# Recognizing the surface of ribosomal protein eL20

Large ribosomal subunit protein eL20 from Candida albicans poses a problem of mixed chemistry. Aromatic and aliphatic side chains lie among many lysines and arginines, so a binder must cover nonpolar surface while leaving nearby charges paired or in water.

Target sequence: MSRLNEYQVIGRNLPTESVPEPKLFRMRIFAPNTVVAKSRYWYFLQKLHKVKKASGEIVSVNIISEAKPTKVKTFGIWLRYESRSGIHNMYKEYRDVTRVGAVETMYQDLAARHRARFRSIHILKVVELEKTDDVKRQYVKQFLTKDLKFPLPHRVQKSKKLFQATAPTTFY

Starting minibinder, 72 residues: GDGMYELMNLTKKERKKLKKLIKDPEVTRRQVFDFARKEGQSEDNAMFVVILVAAMYSEDGSEDLNLDLDLQ

No binder here has been made or tested; structures and binding effects alike are computed.

At the start, binder helix 4 lies across target Trp78, Leu124 and Phe143, while helix 3 meets target Leu144 and Phe150. Each variant is made from the best design so far, called the incumbent.

## The center of helix 4

When Lys23→Asn and Phe48→Glu are applied together, predicted binding weakens greatly, and the starting design stays. Binder Lys23, in helix 2, has no lasting contact, whereas Phe48 rests against target Trp78, Leu79, Arg80, Asn89 and Leu124. The variant cannot be placed reliably on the target. Burying a carboxylate in this largely nonpolar patch is a likely cost, although the replacements are not tested separately.

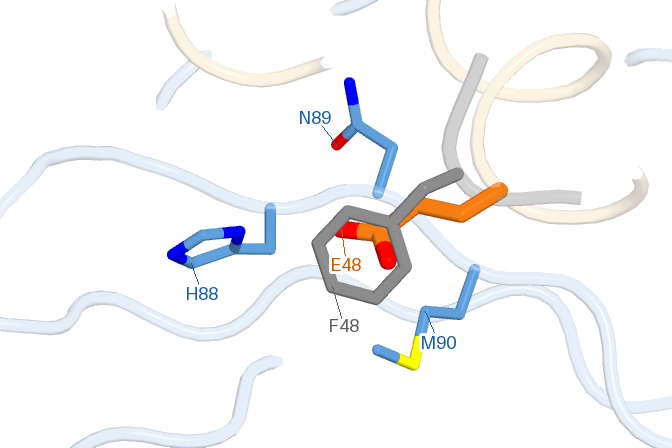
Phe48→Glu near target His88, Asn89 and Met90, with the old side chain gray, the new one orange and target residues blue. Only one of the repeated predictions is pictured each time, with dashes for its possible hydrogen bonds; the text follows the consensus of the predictions, so the two can differ.

## Helix 5 and the target's strands

The Asp68→Glu variant is predicted to bind less tightly than the incumbent and is dropped. In helix 5, the aspartate touches target Ile123; the longer glutamate forms a salt bridge with target Arg40 and a hydrogen bond with His122. However, the binder shifts and its Leu7 loses a backbone hydrogen bond to target Asn89, so losses elsewhere may outweigh the local gain.

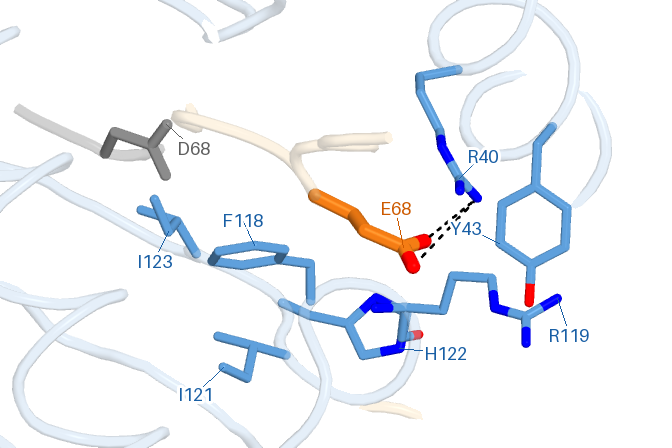
Asp68→Glu with target Arg40, His122 and Ile123.

After Asn66→Gln, the modelled interface is slightly more stable, and this variant becomes the incumbent. Both amides hydrogen-bond to the backbone of target Arg28. With glutamine, one methylene longer, the residue also bonds to target Arg99 and pairs its main chain with those of Arg28 and Leu124. The added reach may help seat helix 5 against the strands.

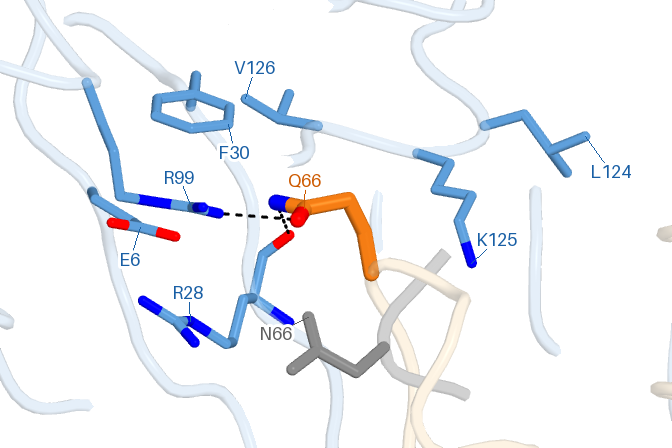
Asn66→Gln among target Arg28, Phe30, Arg99 and Leu124.

Relative to the incumbent, Asp70→Glu probably binds worse in the prediction and is set aside. The aspartate in helix 5 only grazes target Leu24, while glutamate reaches target Phe25 and forms a salt bridge with Lys23. Binder Arg30 meanwhile leaves target Leu144, one of several distant losses that may offset the new ion pair.

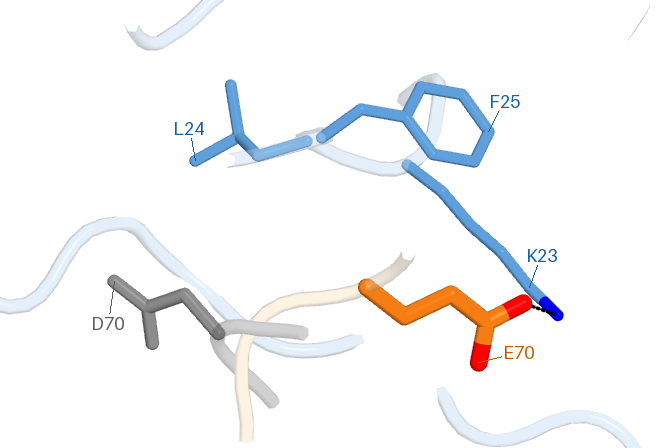
Asp70→Glu beside target Lys23, Leu24 and Phe25.

## The face of helix 4 and the chain beyond it

The Ala54→Phe variant is expected to bind worse and is not kept. In helix 4, alanine fits against target Phe143 and Phe150. The new ring meets target Lys149 and Phe150 but not Phe143, and binder Arg29 loses its main-chain bond with target Leu148. This nonpolar site seems to lack room for a large side chain.

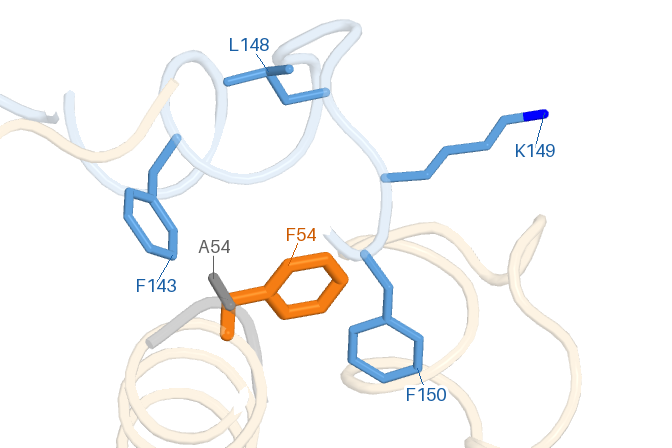
Ala54→Phe with target Phe143, Lys149 and Phe150.

With Gln66→Asp and Asp70→Glu, the computed hold on the target is about unchanged, and the incumbent stays. Binder residue 66 trades its strand contacts for target Gln164 and Ala165, while Glu70 finds no steady partner. A new main-chain bond between binder Met4 and target Lys47 may help compensate.

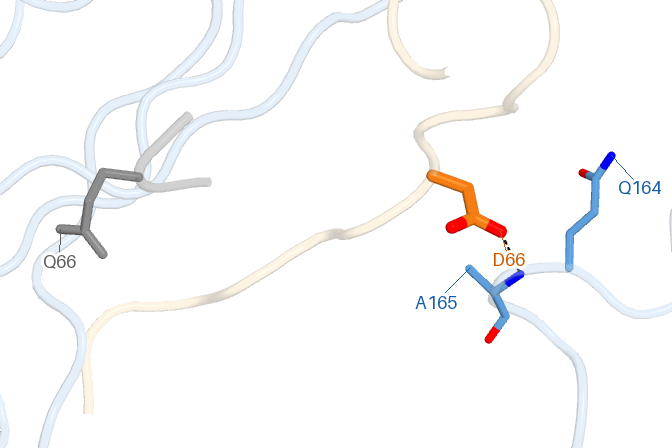
Gln66→Asp near target Gln164 and Ala165.

When Phe48→Ile and Asp68→Glu are applied, predicted binding strengthens greatly, and both are carried forward. Isoleucine keeps contact with target Trp78, Asn89 and Leu124 while releasing Leu79 and Met90. Binder residue 68 moves its salt bridge from target Arg26 to Arg99 and bonds to the backbone of Val126. A compact, branched hydrocarbon may fit the central patch better than a ring. The earlier setback with Asp68→Glu alone is consistent with that reading, but it comes from a different parent, so the gain belongs to the pair.

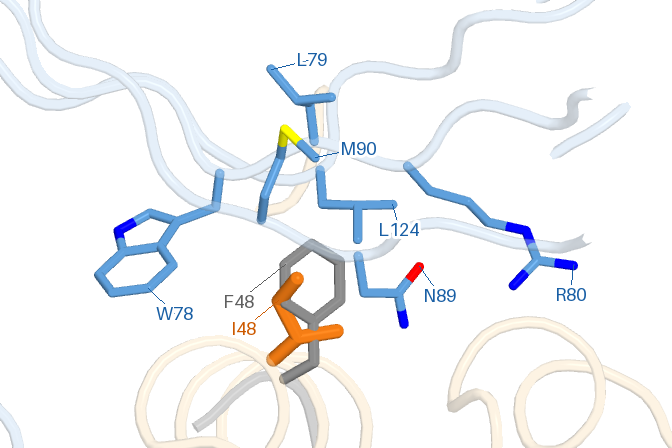
Phe48→Ile against target Trp78, Asn89 and Leu124.

The variant with Glu59→Lys and Gln66→Asn is predicted to bind about as tightly as the incumbent, which remains. In the loop after helix 4, the charge reversal exchanges a salt bridge with target Arg155 for contact with Pro151. Binder residue 66 gives up main-chain pairing with target Arg28 and Leu124 for a hydrogen bond to Arg26. These peripheral interactions appear exchangeable.

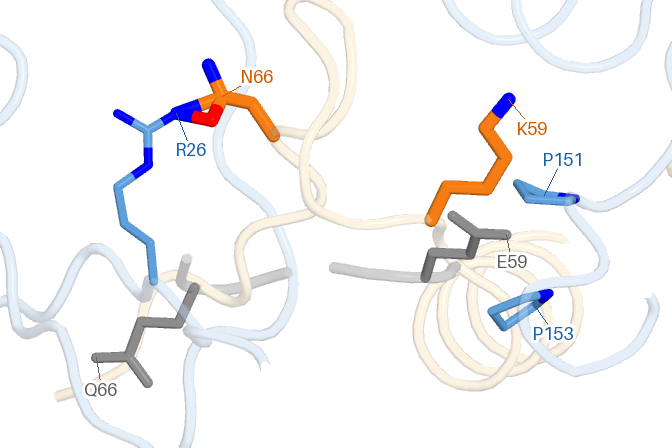
Gln66→Asn and Glu59→Lys with target Arg26, Pro151 and Pro153.

After Tyr57→Lys and Asp70→Glu, the modelled interface is slightly more stable, giving a new incumbent. In helix 4, residue 57 moves from target Pro151 to Phe150, where lysine's methylenes could lie against the ring. Binder residue 70 loses its salt bridge with target Arg26 and gains no lasting partner. These contacts do not clearly explain the improvement.

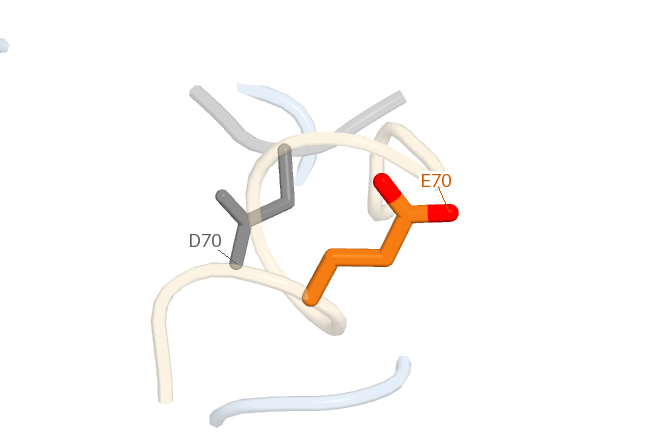
Asp70→Glu, with no target residue close enough to be drawn.

## Around target Phe143

Relative to the incumbent, Arg29→Val with Asp64→Met probably binds worse in the model, and neither is kept. In helix 3, valine preserves arginine's contacts with target Phe143, Leu148 and Phe150, but its side chain cannot hydrogen-bond to the Phe143 backbone. Binder loop residue 64, previously unengaged, reaches target Phe44. Binder Met47 loses target Tyr139 and Leu144, so poorer central packing may contribute.

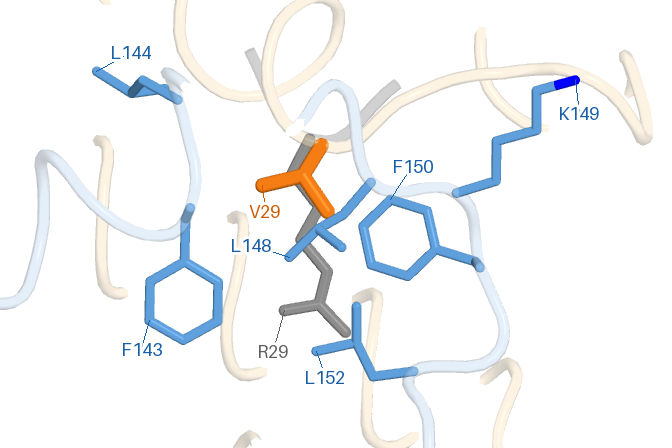
Arg29→Val among target Phe143, Leu148 and Phe150.

The variant with Ile51→Phe and Gly61→Leu is expected to bind far worse and is discarded. In helix 4, phenylalanine retains target Trp78, Lys125 and Phe143 and adds Tyr139. The loop glycine scarcely meets the target, whereas leucine engages target Phe25, Met27 and Leu48. Yet the binder shifts, and its Glu6 and Leu7 lose their backbone bonds to target Arg80. Added bulk at either site, or lost glycine flexibility, could be responsible.

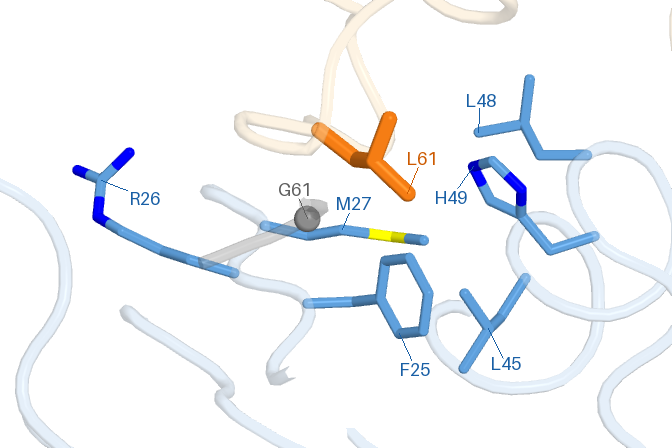
Gly61→Leu with target Phe25, Arg26, Met27 and Leu48.

With Leu7→Met and Arg29→Lys, the computed hold is essentially unchanged, and the incumbent stands. In helix 1, methionine exchanges target Phe44 for His122 and keeps the backbone bond to Asn89, though not that to Arg80. Lysine preserves arginine's packing but lacks its hydrogen bond to target Phe143. A new bond from binder Arg30 to the backbone of target Leu144 may offer some compensation.

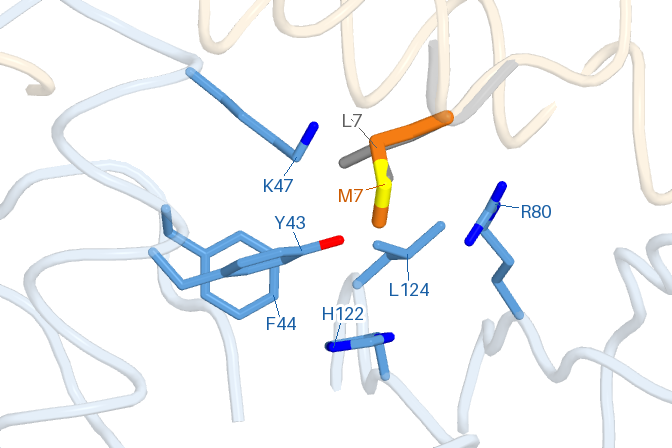
Leu7→Met near target Phe44, Lys47, Arg80 and His122.

When Arg29→Lys is applied alone, predicted binding weakens slightly, so arginine stays. Lysine again lies against target Phe143, Leu148 and Phe150 without bonding to the Phe143 backbone, and here its charge approaches target Arg155. The missing bond and the repulsion together could account for a small penalty.

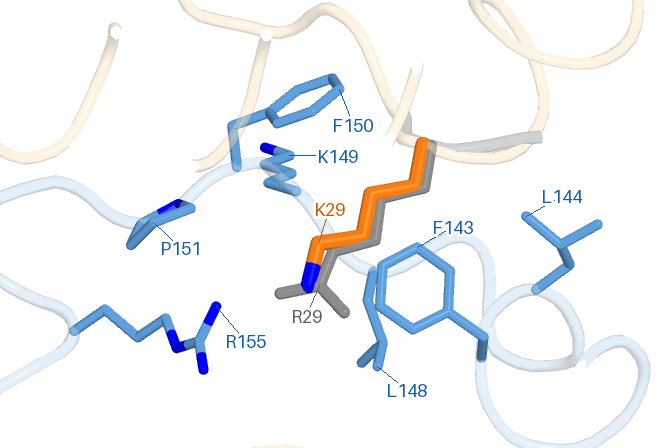
Arg29→Lys with target Phe143, Leu148, Phe150 and Arg155.

## The polar rim around helix 5

The variant with Asp64→Asn and Glu68→Asp is predicted to bind about as tightly as the incumbent and is not adopted. Binder residue 64, previously free, hydrogen-bonds to target Arg26. Binder residue 68 switches its ion pairing from that arginine to target Arg28 and Arg99, but also nears the like charge of target Glu6. Gains and costs seem to cancel.

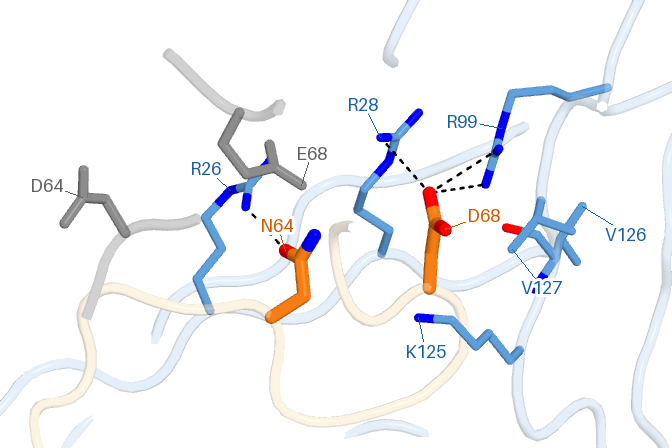
Glu68→Asp and Asp64→Asn with target Arg26, Arg28 and Arg99.

After Leu69→Lys, the modelled interface is about as stable as before, and the incumbent is retained. Leucine in helix 5 has no persistent partner, whereas lysine bonds to the backbones of target Gln142 and Phe143. Binder Arg29 loses its own bond to Phe143, suggesting that one donor simply substitutes for another.

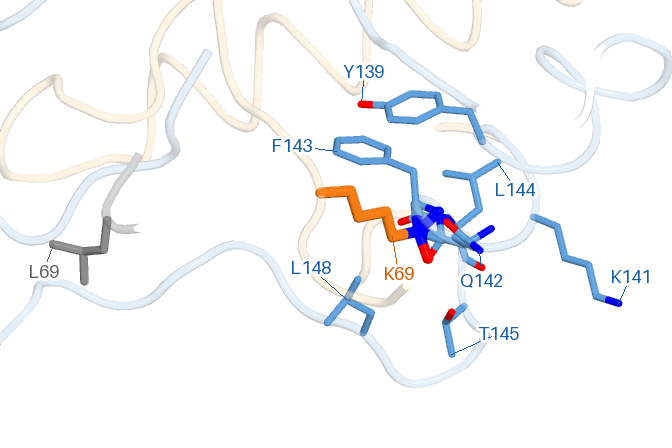
Leu69→Lys beside target Gln142 and Phe143.

## The assembled interface

The best design carries Phe48→Ile, Tyr57→Lys, Asn66→Gln, Asp68→Glu and Asp70→Glu. It is predicted to bind far better than the starting design, and its interface is modelled with confidence.

Final sequence: GDGMYELMNLTKKERKKLKKLIKDPEVTRRQVFDFARKEGQSEDNAMIVVILVAAMKSEDGSEDLQLELELQ

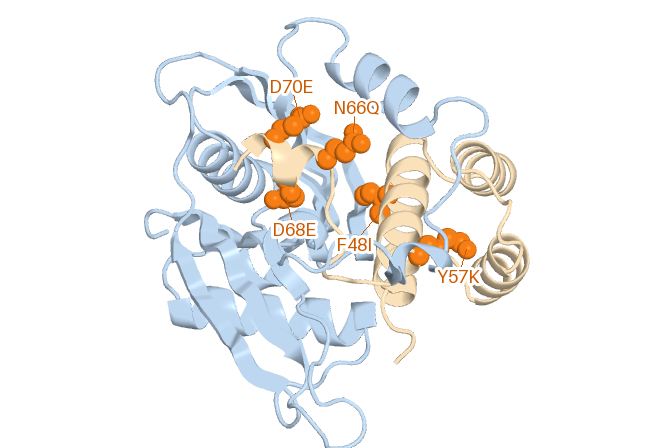
The whole final complex, with the target pale blue, the binder pale orange and side chains that differ from the start as orange spheres.

The predictions favor a nonpolar face of moderate bulk on helix 4. Binder Met47, Ile48, Val50, Ile51 and Leu52 cover the surface formed by target Trp78, Leu124, Phe143 and Leu144, while binder Val53, a small Ala54 and Lys57 meet target Phe150. In helix 3, arginine is modestly preferred at position 29, where it combines packing with hydrogen bonding.

Polar contacts frame this core. The backbones of binder Glu6 and Leu7 bond to target Arg80, binder Asp44 pairs with target Lys136, and binder Asn45 bonds to target Asn89, although no variant isolates their value. Glutamine at binder position 66 and an acid at 68 suit the basic rim in the best design, but their partners change with the pose and their benefit depends on context.

The predictions disfavor a large ring at binder position 54 and, on the evidence of paired replacements only, a charge at 48 or added bulk at 51 and 61. A new peripheral salt bridge is not expected to help reliably when it comes at the expense of established packing and backbone hydrogen bonds.